# Swapping side chains on a minibinder for an SMC protein

The target is chromosome segregation protein SMC from unclassified Spirulinaceae, possibly just one domain of it.

Target sequence: MLHLAQVQKRSATGGIKLELLATQTDASHWAIDKRGVLVADLEALTAVPLLGEGTLILVEIDESGQFSRAEAATDWVLSLVQRASAETQSPRDLLREEEEQIEQWRQELTLQSQDITRRNLEIETRREQIEALEDSLKLEKEKLEVLEMSLQQEKAELAQHPQDGNE

Starting binder: SLIRNMLRIIRRILREARGDPEIQREARRLRDILIREGGRMSRDRLLTIAIEILMLLQEVRERQ

A model of the two together, with the target as the first chain:
């Protein structure tokens, strides 16, 4: 029987825990069947290139309950989605669906535009505040430079004319 | 395109199961998840949701 399963995590003892998601009941039907399965034998699973947590695989379980083979489920699921999406489409249904999709995109774009506008206003406000602080810092730097020059001049004058009073 | 095809299937489910509030609620739940988070989901998470959608479609067809 063919099953769709998802890798949960590796056991500390080397097995892989799978959650079964669906079991094929005939050529075109699948039944939901969620249960945990511990797989001790990894030989059948070596054909799947990435067995990380969350990976979807198709597994074949024989009548004795043993895994006989495994493969990645990605392309199979994609083909099922494409077929199901296409099976009921008339030109009128396709047009209606495209109109609904366009309206949903318009609504999402409007929300994103409003958010971007708000964030741009916040950025502009912060930019103006930074510029004002930069201008203020330049003025204070200039004041400190003038004061420093005045102190150096006064220090030089004291070295030439030692002060005899304290004032 | 995967998310677009998934949403197409959900819209079919909503259209065909108008008289079944349990299926309507589940289909809207899956739709809202895809709209809100679909662009940020891992591919494996998207495929898991795709399976849930396909099984819901099968349930709709069997009840009719």
């Amino acid at each position: 029987m063919l099953h769709l399963a998802q890798v949960q995590k590796r056991s500390a003892t080397g097995g892989i825990k799978l959650e079964l998601l669906a079991t094929q009941t005939d050529a075109s039907h699948w039944a939901i069947d969620k249960r945990g399965v511990l797989v001790a034998d990894l030989e059948a699973l070596t054909a799947v290139p990435l067995l990380g947590e969350g990976t979807l695989i198709l597994v074949e379980i024989d009548e004795s309950g043993q895994f006989s083979r495994a493969e990645a489920a990605t392309d199979w699921v994609l083909s099922l989605v494409q077929r199901a999406s296409a099976e009921t489409q008339s030109p009128r249904d396709l047009l209606r669906e495209e109109e609904e999709q366009i309206e949903q995109w318009r609504q999402e774009l409007t929300l994103q535009s409003q958010d971007i506008t708000r964030r741009n206003l916040e950025i502009e406000t912060r930019r103006e505040q930074i510029e004002a602080l930069e201008d203020s810092l330049k003025l204070e730097k200039e004041k400190l430079e003038v004061l420093e020059m005045s102190l150096q001049q006064e220090k030089a004058e004291l070295a030439q004319h030692p002060q005899d009073g304290n004032e | 395109s995967l998310i677009r095809n998934m949403l197409r299937i959900i819209r079919r489910i909503l259209r065909e199961a108008r008289g079944d509030p349990e299926i309507q609620r589940e289909a809207r739940r899956l739709r809202d998840i895809l709209i809100r988070e679909g662009g940020r989901m891992s591919r494996d998470r998207l495929l898991t949701i795709a399976i849930e959608i396909l099984m819901l479609l099968q349930e709709v067809r069997e009840r009719q």

Nothing here is measured in a lab: the structures are computed, and each effect is judged by how a prediction model rates the interface.

## R11Y, I35K and L54Q

What happens when R11Y, I35K and L54Q go into the starting binder, our first template? The design comes out behind in the prediction, so the template stays.

In helix 1, Arg11 forms a salt bridge with target Glu100 and a hydrogen bond to Gln101, whereas tyrosine only grazes Glu100. Position 35, in helix 2, contributes little either way. In helix 3, Gln54 keeps leucine's contact with target Leu80 and adds a hydrogen bond to its backbone. Putting an amide against that hydrophobic residue may be costly, but the swaps share the blame.

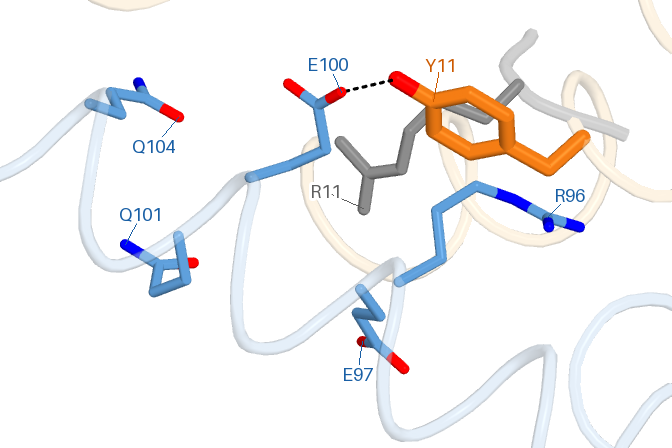
R11Y near target Glu97, Glu100 and Gln101, with the old side chain in gray, the new one in orange and target residues in blue. In every panel, a dashed line is a polar contact in that particular model; only those that persist from model to model count as bonds in the text.

## L47N

How does asparagine fare at position 47, in helix 3? L47N is strongly disfavored by the calculation and is dropped.

Leu47 nestles among target Leu56, Thr74, Val77 and Leu78. With asparagine, the model cannot place the binder reliably. This largely hydrophobic patch probably offers a buried amide too little to replace the water it sheds.

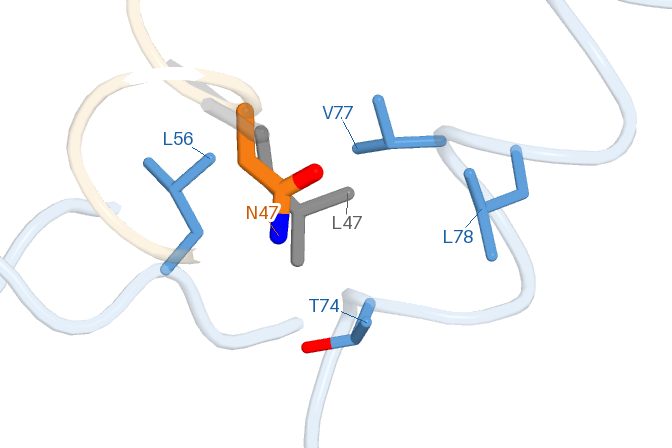
L47N beside target Leu56, Thr74, Val77 and Leu78.

## L56A

What about trimming the binder's Leu56, in the same helix? L56A is predicted to be tolerated, without displacing the template. Neither side chain keeps in contact with the target, and alanine suits a helix well, so there seems little to lose.

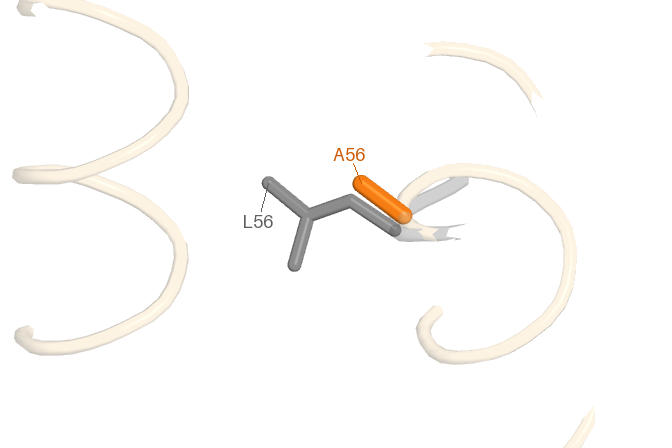
L56A, with no target residue close enough to draw.

## R11K

Can lysine stand in for Arg11? R11K comes out level in the prediction, and arginine stays.

Lysine keeps the positive charge but loses the links to target Glu100 and Gln101, while binder Leu54 picks up target Val81. Those links appear dispensable, so their loss alone is a weak explanation for the R11Y design's result.

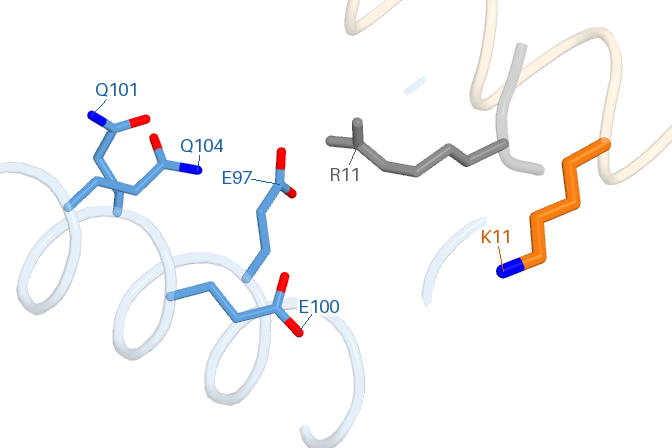
R11K near target Glu97, Glu100 and Gln101.

## R12Y

What does tyrosine do one position along helix 1? R12Y is a better predicted binder and becomes the template.

Arg12 only brushes target Ala84, Glu87 and Thr88, whereas Tyr12 rests against Thr88. Nearby, binder Arg8 gains a hydrogen bond to target Ser85 and a contact with Asp93. A flat ring may settle this helix better than a flexible, charged chain, even though helix 3 gives up contacts with target His29, Trp30 and Leu56.

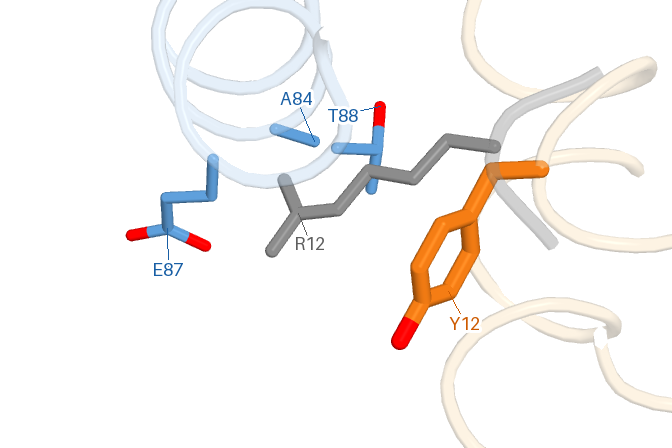
R12Y beside target Ala84, Glu87 and Thr88.

## D44N

Does it matter whether position 44, early in helix 3, is an acid or an amide? D44N outperforms the template in silico and is carried forward.

Asp44 merely skims target Thr55. Asn44 sits against Gly54 and hydrogen-bonds to its backbone, and the helix regains target His29, Trp30 and Leu56. Unlike a charged aspartate, asparagine can donate a hydrogen bond, which plausibly helps secure this end of the helix.

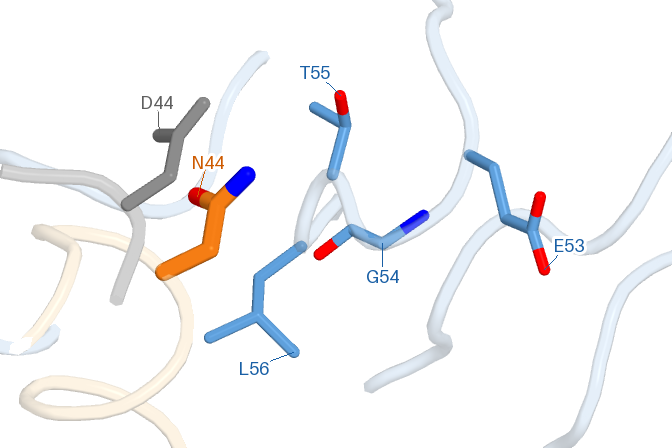
D44N beside target Glu53, Gly54, Thr55 and Leu56.

## I51V

What if Ile51, midway along helix 3, loses one carbon? The calculation is indifferent to I51V, so isoleucine remains. Both side chains reach target Leu4 and Val77, suggesting that the smaller branched residue covers this hydrophobic spot adequately.

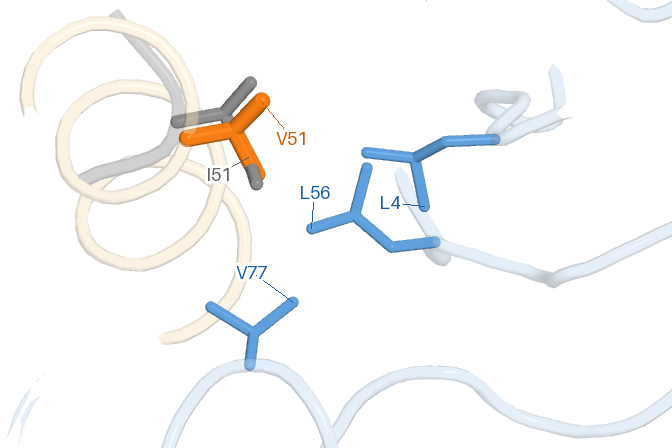
I51V among target Leu4, Leu56 and Val77.

## N5D

How does an amide-to-acid swap play out in helix 1? N5D performs about as well as the template in silico and is not adopted. Asn5 and Asp5 both lie against target Ser85 and hydrogen-bond to it. A serine hydroxyl can donate to either, which may explain why the charge matters little.

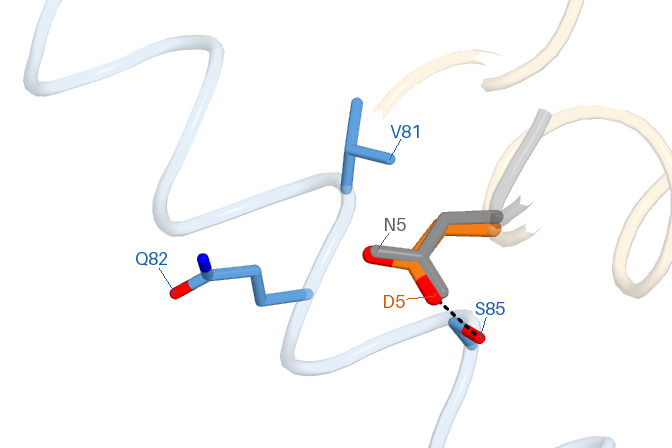
N5D near target Val81, Gln82 and Ser85.

## I9V

And shortening Ile9, a turn further on? I9V is predicted to be neutral, leaving the template unchanged. Valine retains target Ala84 and Ser85 but no longer reaches Val81. Binder Leu2 also meets Val81 in the template, perhaps making that contact easier to spare.

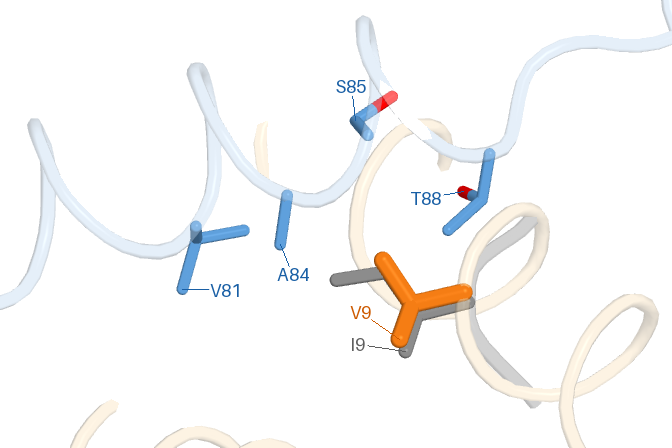
I9V near target Val81, Ala84 and Ser85.

## A50G, M55I and R61N

What comes of combining A50G, M55I and R61N in helix 3? The set is predicted to be advantageous, and all three enter the template.

Met55 contacts target Trp30, while Ile55 spans Trp30, Ala31 and Ile32. Position 50 stays marginal, and Asn61 gives up arginine's salt bridge to target Glu87. Elsewhere, binder Glu52 pairs with target Lys34, and binder Thr48 trades a hydrogen bond to target Gln6 for contact with Leu21. A closer hydrophobic fit against the target's strands is an attractive explanation, but no swap can claim the credit alone.

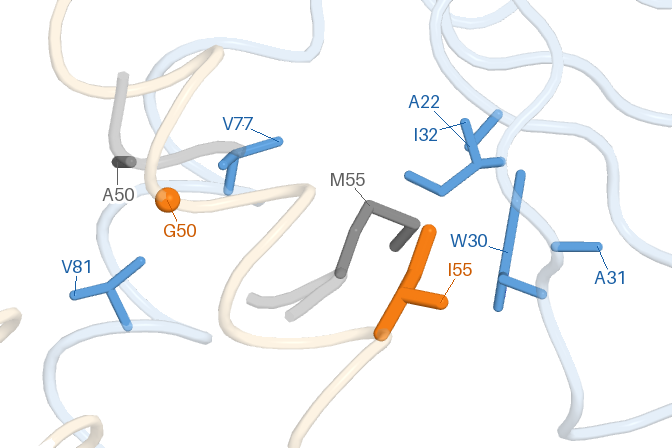
M55I and A50G with target Trp30, Ala31, Ile32, Val77 and Val81.

## R45V

What follows from replacing Arg45, in helix 3, with valine? R45V comes out even in the prediction and is set aside. Arginine has no lasting partner on the target, and valine only just reaches Gln6, so this position seems peripheral.

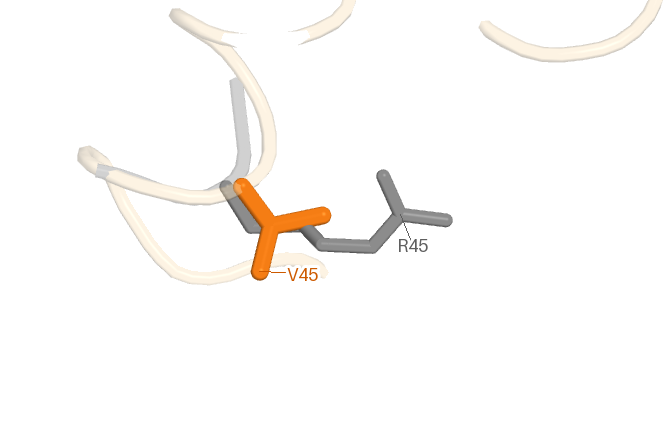
R45V, with no target residue near enough to be shown.

## T48D, I51L and Q58L

How does helix 3 respond to T48D, I51L and Q58L together? The design falls far behind in the prediction, and none is kept.

In the template, Thr48 meets target Leu21, and Ile51 meets Leu4 and Val77. Gln58 lies against target His29 and hydrogen-bonds to the backbone of Trp30. The new design has no dependable placement, so we can only reason from chemistry. Aspartate brings charge beside a leucine, Leu51 branches differently, and the Leu58 side chain cannot hydrogen-bond. Any or all could be responsible.

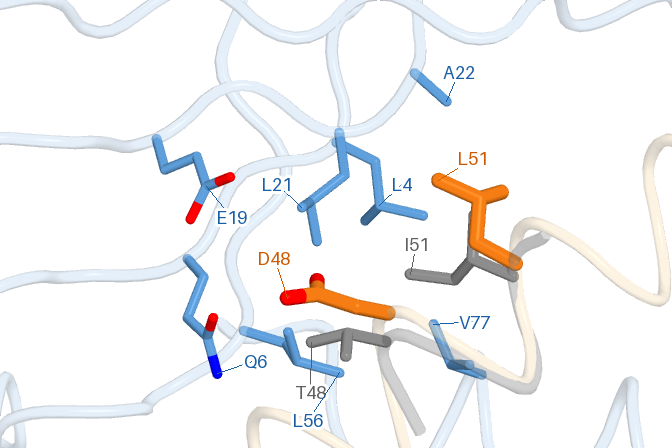
I51L and T48D laid onto the template's pose, near target Leu4, Gln6, Leu21 and Val77.

## L2T, N5Q and L57Y

What if L2T and N5Q in helix 1 join L57Y in helix 3? The result is a poorer predicted binder, so the template holds.

Leu2 contacts target Val81, but threonine only brushes Leu78. Gln5 touches target Gln82 and Ser85 without asparagine's hydrogen bond. Tyr57 keeps leucine's contact with target Thr88, adds Ala84 and hydrogen-bonds to Glu87, while binder Ile55 loses Trp30. The losses may outweigh tyrosine's additions, though the effects cannot be separated.

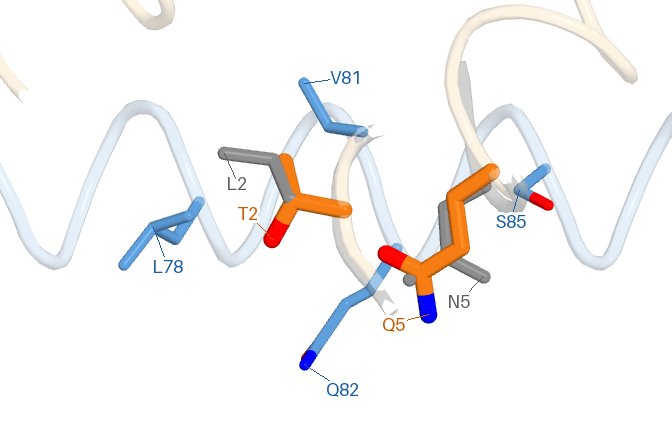
N5Q and L2T near target Leu78, Val81, Gln82 and Ser85.

## R43Q

Does the charge on Arg43, early in helix 3, make a difference? R43Q is neither favored nor disfavored by the calculation, and arginine stays. Arginine grazes target Leu78 and glutamine grazes Thr74, apparently exchanging one marginal contact for another.

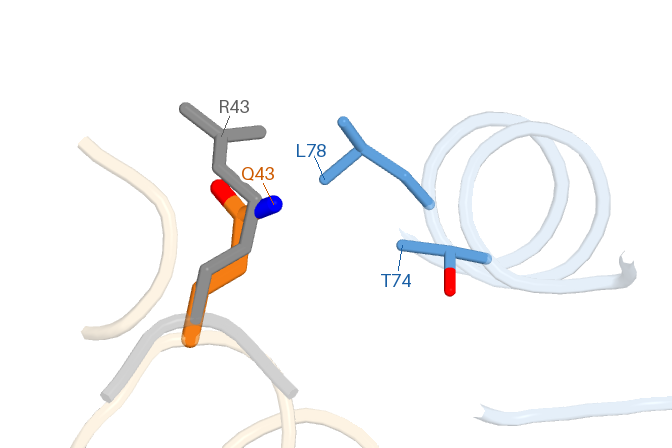
R43Q near target Thr74 and Leu78.

## I55F

How does an aromatic ring fare at position 55? I55F underperforms in silico, so isoleucine is retained.

Phenylalanine keeps target Ile32 and reaches Ala22, but lets go of Trp30 and Ala31. Further along helix 3, Asn44 loses its hydrogen bond to target Gly54, and Leu47 and Thr48 change partners. The ring is hydrophobic, yet its rigid bulk may nudge the helix out of the fit that isoleucine allows.

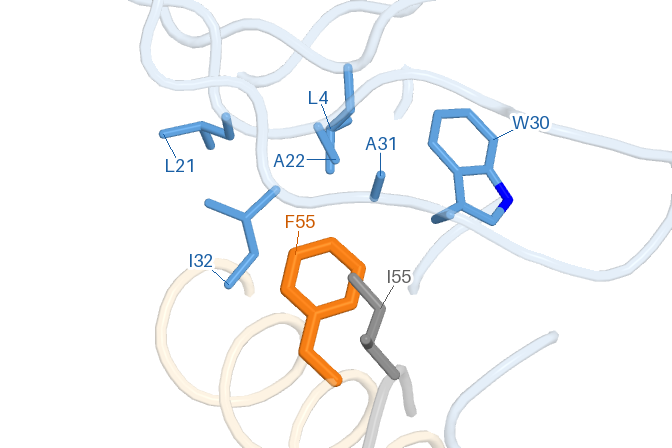
I55F among target Ala22, Trp30, Ala31 and Ile32.

## R8N, L47I and E62M

What do R8N, L47I and E62M do together? They are predicted to be damaging and are not carried forward.

Arg8 stretches from helix 1 across target Ser85, Gln89 and Asp93 and forms a salt bridge with Glu97. Asparagine hydrogen-bonds to Ser85 and Glu97 but lacks that reach and charge. In helix 3, Ile47 keeps target Val77 and Leu78 while ceding Leu56 to binder Ile51. Met62 touches target His29 without glutamate's hydrogen bond. Each swap surrenders something, so the cause remains open.

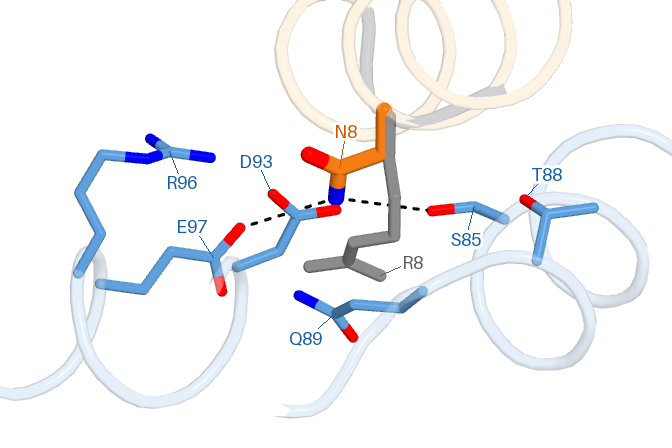
R8N near target Ser85, Gln89, Asp93 and Glu97.

## N5Y, R43W and E52Q

Where do N5Y, R43W and E52Q lead? The design is a much poorer predicted binder, and the template stands.

The binder shifts on the target. Position 5 leaves target Ser85 for Glu98 and Ile102, and position 43 moves from the edge of Leu78 to Trp105 and Glu108. Gln52 keeps target Ile32 and hydrogen-bonds to the backbone of Leu21, but glutamate's salt bridge to Lys34 is gone. The large rings may encourage this alternative arrangement, although no swap is tested alone.

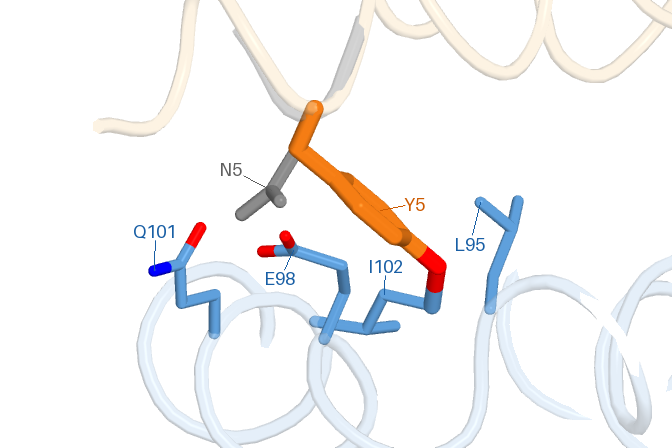
N5Y with the old binder laid onto the new pose, near target Leu95, Glu98, Gln101 and Ile102.

## What this target asks of a binder

The best design carries R12Y, D44N, A50G, M55I and R61N. It comes out far ahead of the start in the prediction, with a confidently modelled interface.

Final binder: SLIRNMLRIIRYILREARGDPEIQREARRLRDILIREGGRMSRNRLLTIGIEILILLQEVNERQ

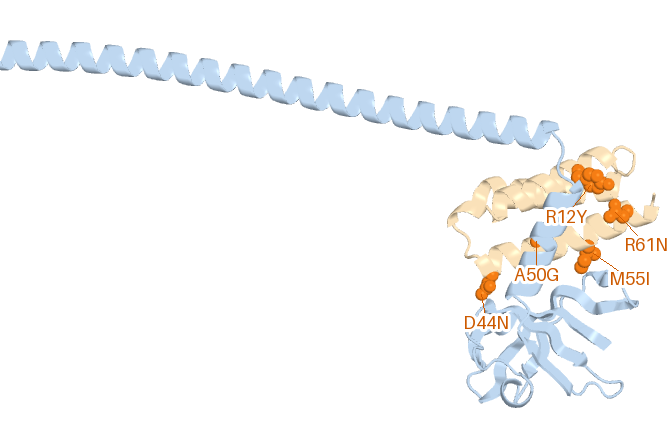
The whole final complex, with the target pale blue, the binder pale orange and side chains that differ from the start as orange spheres.

Along helix 3, the predictions favor an aliphatic core. Leu47 covers target Leu56, Val77 and Leu78, with isoleucine or valine at binder position 51 meeting target Leu4 and Val77. Binder Leu54 lies against target Leu80 and Val81, and Ile55 against Trp30, Ala31 and Ile32.

Polar contacts frame that core. Asparagine is preferred to aspartate at 44, by the backbone of target Gly54. Binder Glu52, Gln58 and Glu62 engage target Lys34, the Trp30 backbone and His29, respectively, though none is tested alone.

On helix 1, the calculation favors tyrosine over arginine at 12, against target Thr88. It accepts asparagine or aspartate at 5, by Ser85, and isoleucine or valine at 9, by Ala84. Binder Leu2 and Arg8 reach target Val81 and Glu97, respectively, and seem worth keeping. Binder positions 11, 43, 45 and 56 each tolerate a single swap.

The predictions argue most clearly against asparagine at 47 and phenylalanine at 55. More tentatively, they discourage acid at 48, removing the polar side chain at 58, and large rings at 5 and 43.